Student: The target is an ester cyclase from Halobacteria, with this sequence: MATTARENKELVRRFIDEANDKHYDRVAELFTADYTRHDPDARVDETGPEPFVEALRRLHEAFPDSEVHIGEIVAEGDLVAFEGTMTGTHEGVFRGLDPTGETIEIPGNAMHRIRDGRIAETWATWNFLLGLQQLGAIDALGE

The starting design is a 63-residue minibinder: HKPPSFSEETLKEIAANYFKEMGPLPEEKKKEIMKEIRKFNKAGDLAGMWHYLDQQVKEAKAQ

The predicted pose of the binder on its target:
Amino acid sequence: MATTARENKELVRRFIDEANDKHYDRVAELFTADYTRHDPDARVDETGPEPFVEALRRLHEAFPDSEVHIGEIVAEGDLVAFEGTMTGTHEGVFRGLDPTGETIEIPGNAMHRIRDGRIAETWATWNFLLGLQQLGAIDALGE
Amino acid sequence: HKPPSFSEETLKEIAANYFKEMGPLPEEKKKEIMKEIRKFNKAGDLAGMWHYLDQQVKEAKAQ
Repeated sequence: MATTARENKELVRRFIDEANDKHYDRVAELFTADYTRHDPDARVDETGPEPFVEALRRLHEAFPDSEVHIGEIVAEGDLVAFEGTMTGTHEGVFRGLDPTGETIEIPGNAMHRIRDGRIAETWATWNFLLGLQQLGAIDALGE
Repeated sequence: HKPPSFSEETLKEIAANYFKEMGPLPEEKKKEIMKEIRKFNKAGDLAGMWHYLDQQVKEAKAQ
């Protein structure tokens, strides 16, 4: 029996809450075993929640106080989409960059497909190029 | 518009951290990787650079 739009939004909010709180085993349980993720900046081809959970751990090693803050969120059918903001302080190695101590505040959005009460597929885009500018690793663009 | 790029110092820092993740490497392999990431950086293709480096880590761990 299909989950409702309200239930699907609650599932995605729970995912974000558990991820922000670093409850990685609980995060993994919210996904289907065949979960796939589409991230234009990372181009990960691996299936299952474990590659994403590992990427999340590495992100939290680089930005120990990182949080995703959901702004607007909508659901229809088996899809949930949100826009939001990712914040954090650069205190560990991030994509080869030694910690700078600077903060990031970058916009992004994600869309999730729900199946059997779990997240089966994600399309996500986060403005990490802006993040690199905020860290001082590259010059500001388009000024 | 300028394409995004890292300074040579920052590229060496990035490479050094990825080399740690790969484990021991021949000096010739390190030079090859540096040459490739400089090409990506000059082109402003930072996503391609990280994809290449992630692939190199996978290959090193599979050996």

How does it sit on the target?

Tutor: All structures and binding changes here come from a computational model that assesses predicted interfaces, and none is measured. Binder helix 1 lies along a target loop: I14, N17 and Y18 cover target V93, R95, G96 and L97, while E13 and N17 hydrogen-bond to target D98. From the binder's opening loop, P4 meets target L129, and F6 meets target L132, A137 and I138. In helix 3, W50 rests against target R95 and L132. Salt bridges join binder E21 to target R58 and binder K58 to target E46.

Student: What happens with W50M and H51E in the binder?

Tutor: Besides packing, W50 hydrogen-bonds to the backbone of target R95, while H51 grazes target A42 and R43. The variant is less likely to bind, by the model, and has no reliable placement. Methionine may cover this surface less well than a ring, though H51E could also contribute.

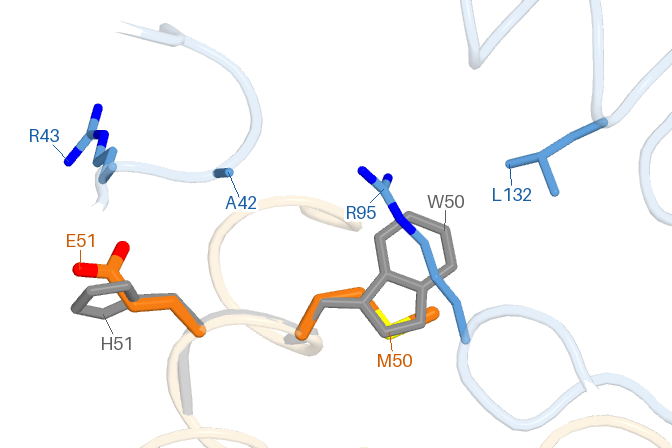
W50M and H51E are overlaid on the earlier pose near target A42, R43, R95 and L132, with old side chains gray, new ones orange and target residues blue. In every panel, a dashed line is a polar contact in that particular model; the text goes by what most predictions agree on, which may be fewer bonds.

Student: How about F6Y with E13D?

Tutor: F6 occupies the hydrophobic patch around target L132, and E13 touches target D98. The predicted effect is negative, and the pose is uncertain. Tyrosine's hydroxyl may be awkward among nonpolar side chains, but the two substitutions cannot be separated here.

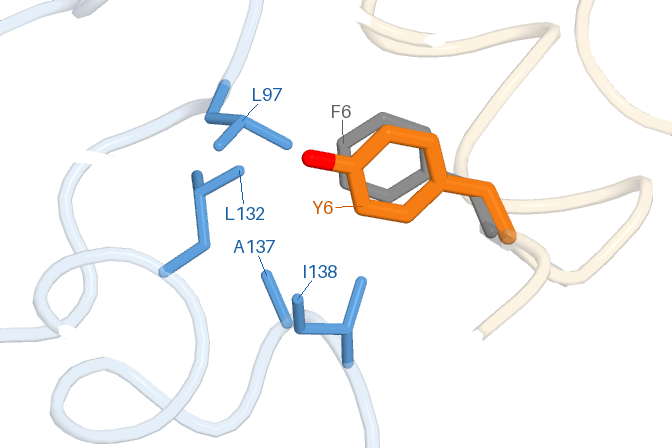
F6Y is overlaid on the earlier pose beside target L97, L132, A137 and I138.

Student: And F6K with I14R?

Tutor: Both original residues make nonpolar contacts, F6 with that patch and I14 with target G96 and L97. The calculation strongly disfavors this variant and finds no dependable pose. Burying charges against these surfaces probably costs favorable interactions with water and returns little.

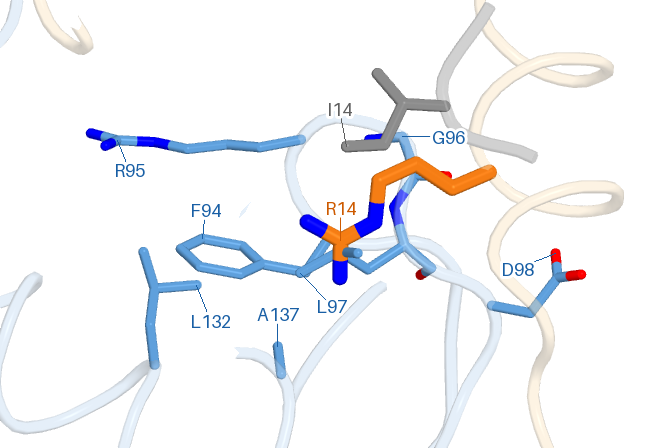
I14R is overlaid on the earlier pose among target F94, R95, G96, L97, D98, L132 and A137.

Student: What do H1M and W50F do?

Tutor: H1, at the binder's tip, brushes target G142, and W50 lies against target R95 and L132. Together the substitutions are expected to reduce affinity. Phenylalanine lacks tryptophan's hydrogen-bond donor, but without a trustworthy pose it is unclear whether that or the terminal change matters.

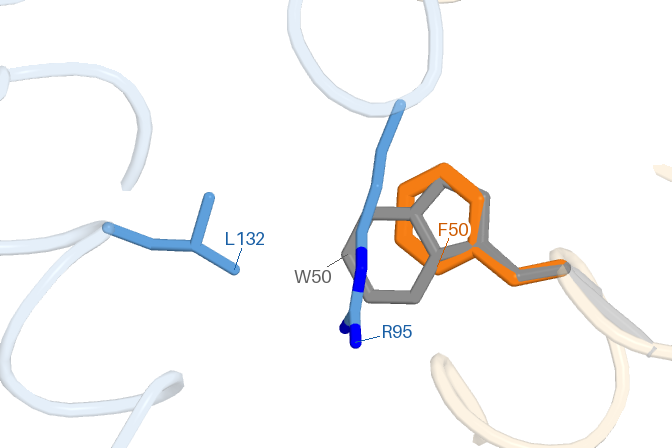
W50F is overlaid on the earlier pose beside target R95 and L132.

Student: What about L46K and K58D, both in helix 3?

Tutor: Binder L46 lightly touches target L132, and K58 pairs with target E46. This variant is disfavored, with its placement unresolved. Aspartate would plausibly turn a salt bridge into repulsion, while lysine would bring charge to a hydrophobic surface.

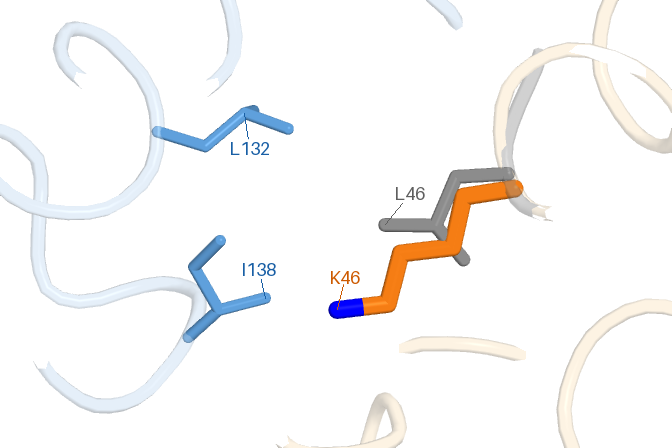
L46K is overlaid on the earlier pose near target L132 and I138.

Student: Suppose the pair is I14W and L46P.

Tutor: I14 fits against target G96 and L97, and L46 sits at the edge of target L132. The predicted effect is strongly negative, and no clear pose emerges. Tryptophan may crowd the target loop, and proline, lacking a backbone NH, may disturb helix 3.

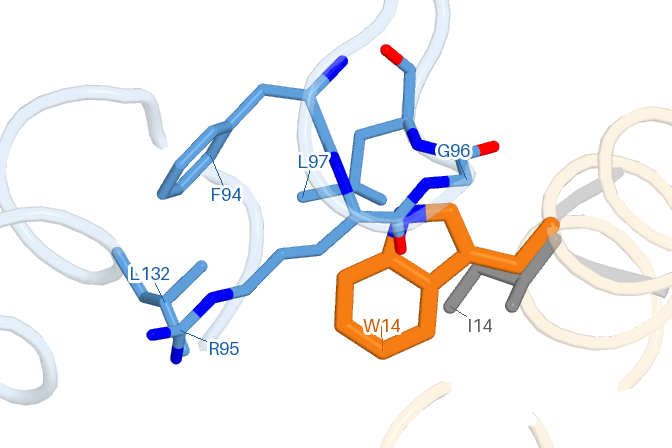
I14W is overlaid on the earlier pose among target F94, R95, G96, L97 and L132.

Student: How do F6H and N17Y fare?

Tutor: F6 covers the hydrophobic patch. N17 contacts target V93 and hydrogen-bonds to target D98 and the G96 backbone. By the model, binding becomes less likely. The new contacts are uncertain, but tyrosine probably cannot reproduce the compact amide's hydrogen bonds, and histidine is more polar than phenylalanine.

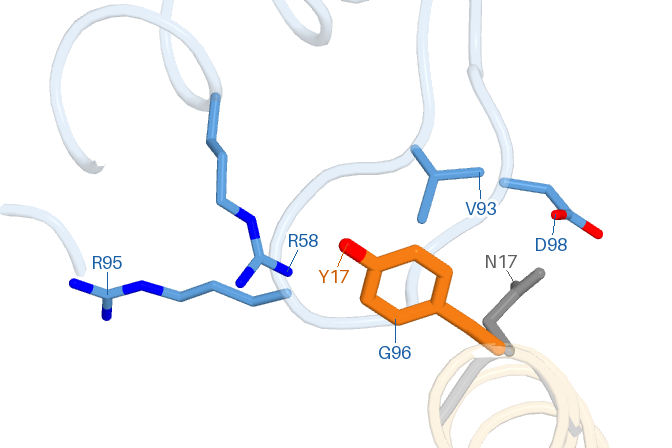
N17Y is overlaid on the earlier pose near target R58, V93, R95, G96 and D98.

Student: And H1S with I14H?

Tutor: H1 only skims target G142, whereas I14 presses against target G96 and L97. Affinity is expected to fall, and the binder cannot be placed reliably. A polar ring may suit that loop less well than isoleucine's branched hydrocarbon, although H1S is not ruled out.

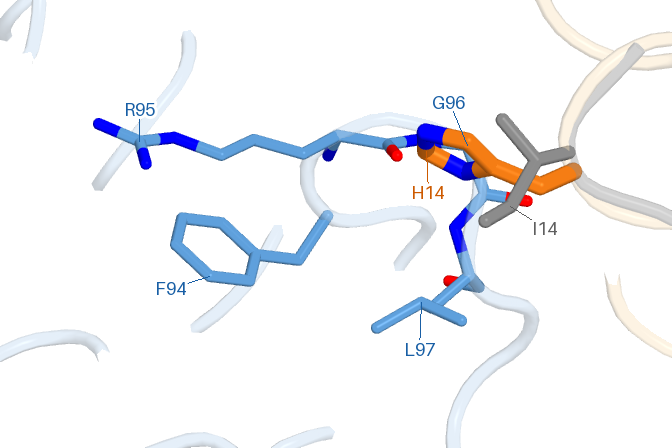
I14H is overlaid on the earlier pose beside target F94, R95, G96 and L97.

Student: What comes of K2R and L46V?

Tutor: K2 has marginal contact with target D139 and L141, as L46 does with target L132. The predicted effect is about neutral. R2 reaches target E143 and V46 settles against target L132, but these conservative changes apparently add little. The starting design remains the parent sequence, on which variants are built.

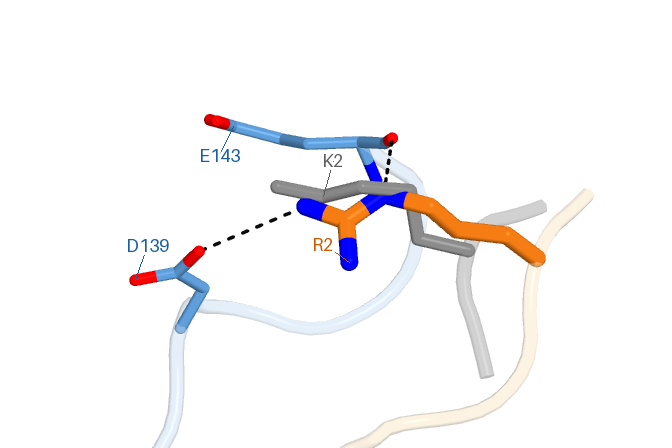
K2R is shown with target D139 and E143.

Student: What about E13D with Q56E?

Tutor: E13 hydrogen-bonds to the backbone of target D98, bringing two negative side chains close. Q56, in helix 3, has no lasting target contact. The variant is much more likely to bind, by the model, and becomes the parent sequence. D13 now just grazes target G96, so shortening it may ease repulsion. However, E13D was also in a disfavored pair, and Q56E may contribute in ways the contacts do not show.

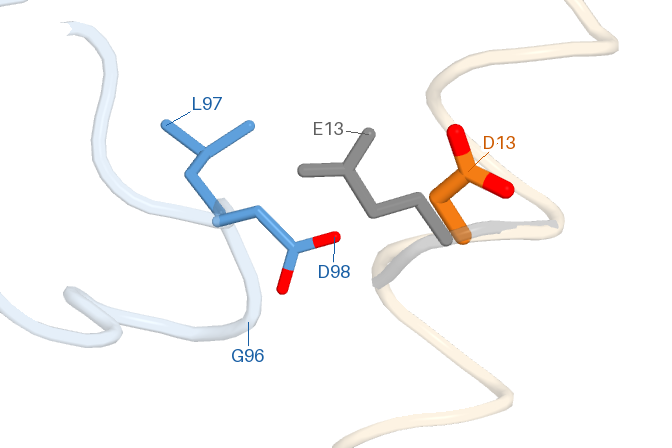
E13D is shown with target G96, L97 and D98.

Student: On that parent sequence, what do E9K and A47F do?

Tutor: E9, in helix 1, makes no persistent contact, and A47, in helix 3, hardly reaches target P40, D41 and R43. The predicted effect is positive, and both substitutions are kept. F47 rests against target D41, F128 and L129, while K9 stays free. The ring probably fills space that alanine left empty, though this pair does not isolate it.

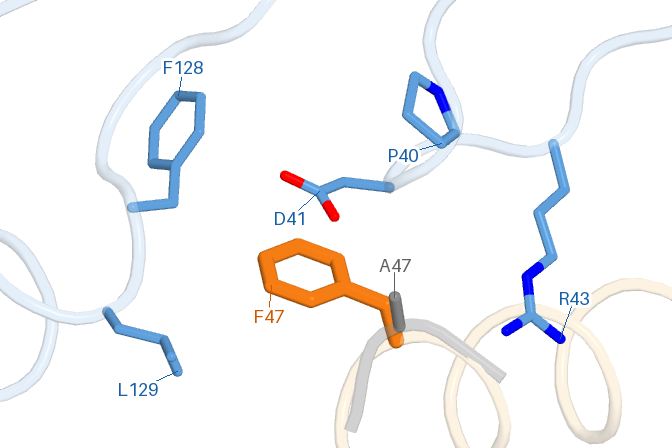
A47F is shown with target P40, D41, R43, F128 and L129.

Student: How about F47Y with W50E?

Tutor: F47 has the contacts just described, and W50 still spans target R95 and L132. This pair is expected to reduce affinity sharply. Y47 keeps target D41 and gains a backbone hydrogen bond with target R43, but loses F128 and L129. E50 forms a salt bridge with target R95 but leaves L132. The polar gains apparently cannot repay the lost hydrophobic packing.

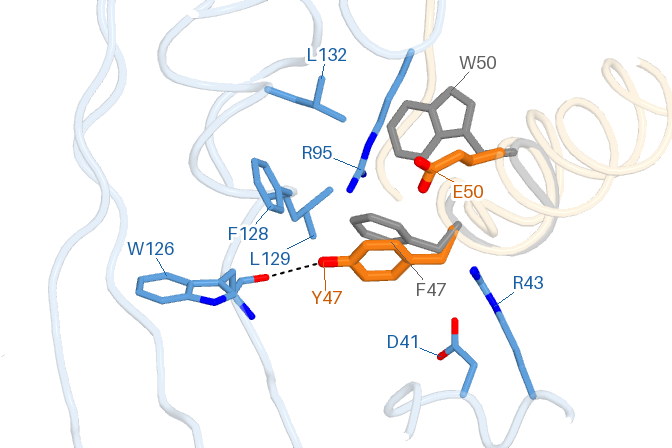
F47Y and W50E are shown with target D41, R43, R95, W126, F128, L129 and L132.

Student: And if W50E comes with Y18W?

Tutor: Y18 lies against target R95 and G96, sharing R95 with W50. The calculation strongly disfavors this too. W18 hydrogen-bonds to the target R95 backbone but loses G96, and E50 again trades target L132 for a salt bridge. Elsewhere, L46 gains target I138 and F6 loses target L97. Both variants containing E50 fare badly, suggesting that this position needs a hydrophobic face.

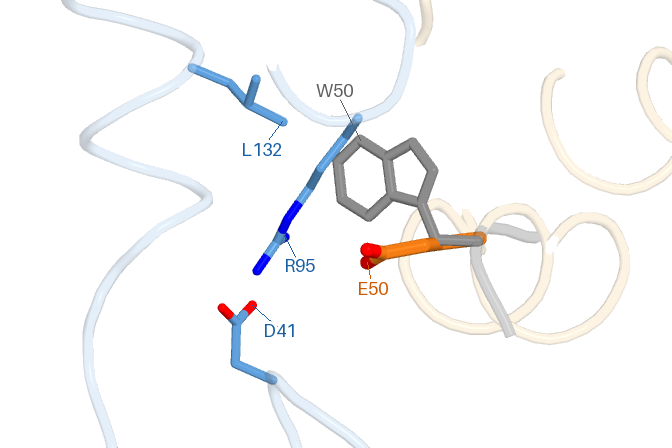
W50E is shown with target D41, R95 and L132.

Student: What happens with D13Q and W50F?

Tutor: In this parent sequence, D13 sits near the like charge of target D98, and W50 retains its packing and its hydrogen bond to target R95. The pair is expected to enhance affinity and is carried forward. Q13 contacts target D98 and hydrogen-bonds to its backbone. F50 keeps target R95 and L132 without the hydrogen bond. Meanwhile L46 gains target I138, F47 gains target L132, and F6 loses target L97. Glutamine plausibly offers glutamate's reach without its repulsion. W50F was disfavored alongside H1M, so it may be simply tolerated here.

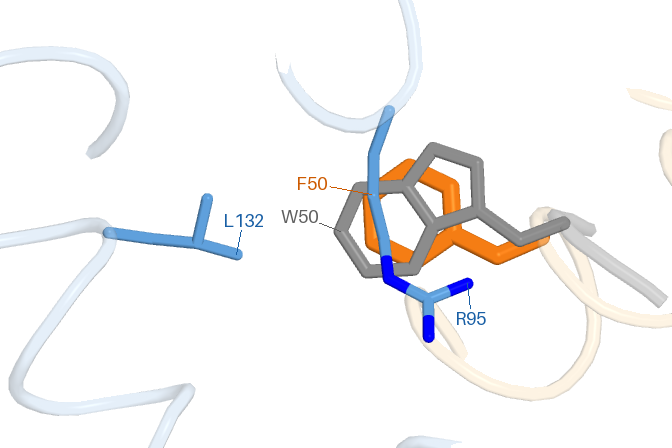
W50F is shown with target R95 and L132.

Student: What about P3K and K9E?

Tutor: Neither P3 nor K9 holds a steady contact with the target. The prediction is essentially unchanged, so the parent sequence stays. The new residues also remain free, though H1 loses a hydrogen bond to the target G142 backbone. Reversing position 9 so cheaply suggests that A47F drove the earlier gain.

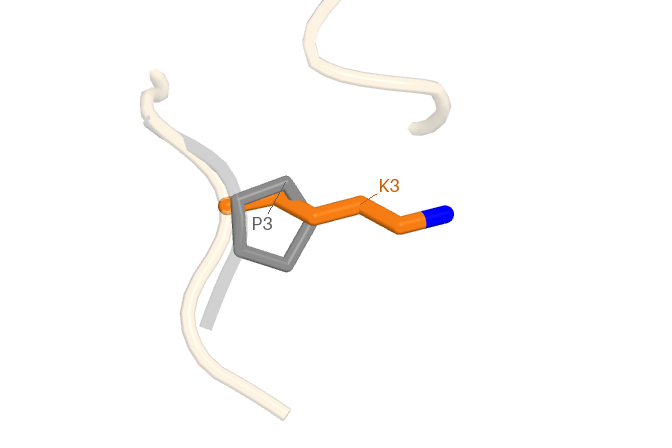
P3K is shown with no target residue close enough to draw.

Student: How do S5K and Q13K compare with the parent sequence?

Tutor: S5, in the opening loop, brushes target A137 and I138, and Q13 holds the backbone of target D98. The model rates the variant less likely to bind. K5 only skims target I138, K13 gives up target D98 for a faint touch on G96, and H1 loses target G142. Losing glutamine's hydrogen bond is one plausible cause.

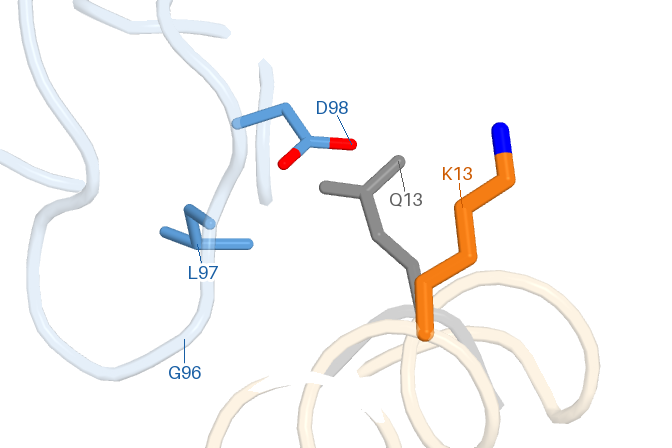
Q13K is shown with target G96, L97 and D98.

Student: And F6D with Q13N?

Tutor: F6 sits on target L132, A137 and I138, with Q13 against target D98. The predicted effect is large and negative, leaving no credible pose. A carboxylate probably suits the hydrophobic patch poorly, and asparagine may be too short to replace glutamine.

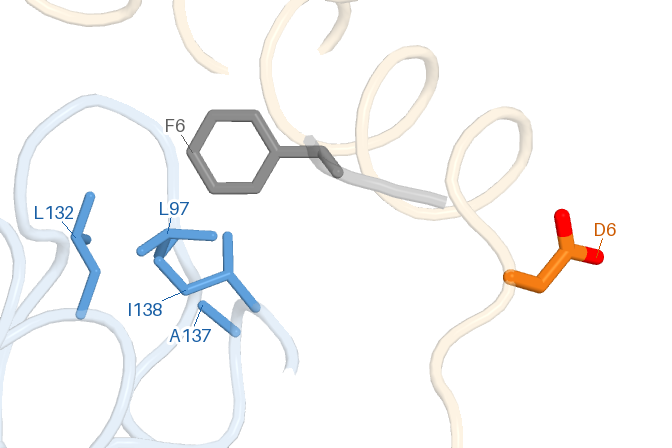
F6D is overlaid on the earlier pose beside target L97, L132, A137 and I138.

Student: What if S5K is paired with Q13R?

Tutor: Again S5 borders target A137 and I138, and Q13 hydrogen-bonds to target D98. The calculation disfavors the variant. R13 forms a salt bridge with target D98 in place of the backbone bond, and K5 grazes target I138. A neutral amide may fit better than an opposite charge, but S5K accompanies both basic substitutions and could explain both results.

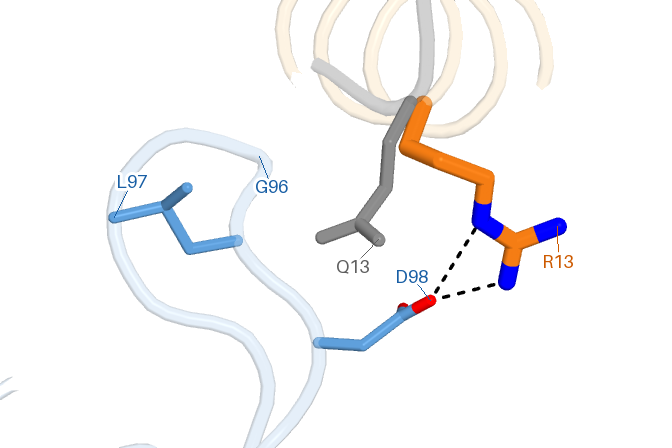
Q13R is shown with target G96, L97 and D98.

Student: What do F6G and Y18Q do?

Tutor: F6 covers the patch around target L132, and Y18 covers target R95 and G96. By the model, this variant is far less likely to bind, and its placement is uncertain. Removing both rings probably strips packing from two parts of the interface, and glycine may also loosen the binder's loop.

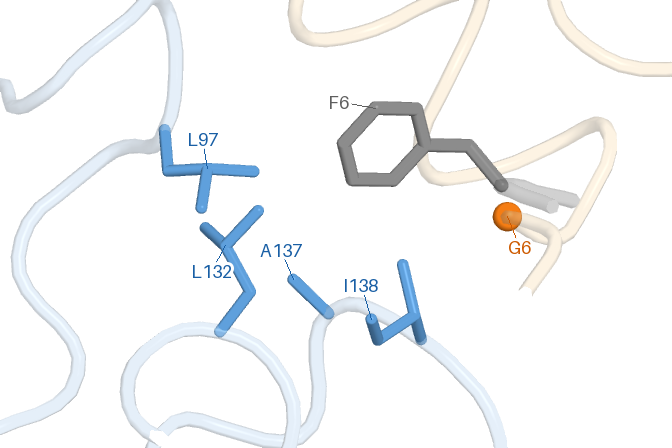
F6G is shown with target L97, L132, A137 and I138.

Student: Which design comes out best overall?

Tutor: It is the parent sequence reached with D13Q and W50F. Relative to the start it carries E9K, E13Q, A47F, W50F and Q56E, and it is strongly favored by the calculation, with a confidently predicted interface.

Its sequence is: HKPPSFSEKTLKQIAANYFKEMGPLPEEKKKEIMKEIRKFNKAGDLFGMFHYLDQEVKEAKAQ

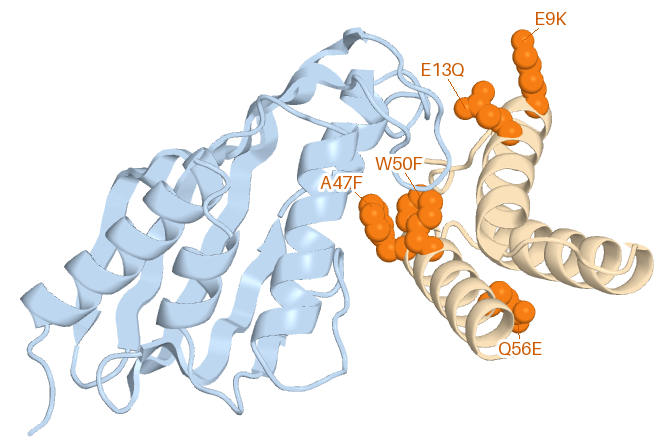
The whole final complex is shown with the target pale blue, the binder pale orange and side chains that differ from the start as orange spheres.

Student: So what does this target want from a binder?

Tutor: The predictions favor hydrophobic rings around target L132: binder F6 also covering A137 and I138, F47 reaching D41, F128 and L129, and F50 lying against R95. Binder P4 and L46 extend that packing. Along the target loop from V93 to D98, they favor a compact hydrophobic I14, an aromatic Y18, and neutral amides at Q13 and N17 that hydrogen-bond to the backbone. Binder E21 and K58 retain their salt bridges to target R58 and E46.

The calculation disfavors variants that put charge at binder positions 6, 14, 46 or 50, add hydroxyls to the rings at 6 or 47, or place proline at 46. Because substitutions come in pairs, each individual preference is an inference. The recurring pattern is that a new salt bridge or hydrogen bond is not expected to enhance affinity when it costs hydrophobic packing.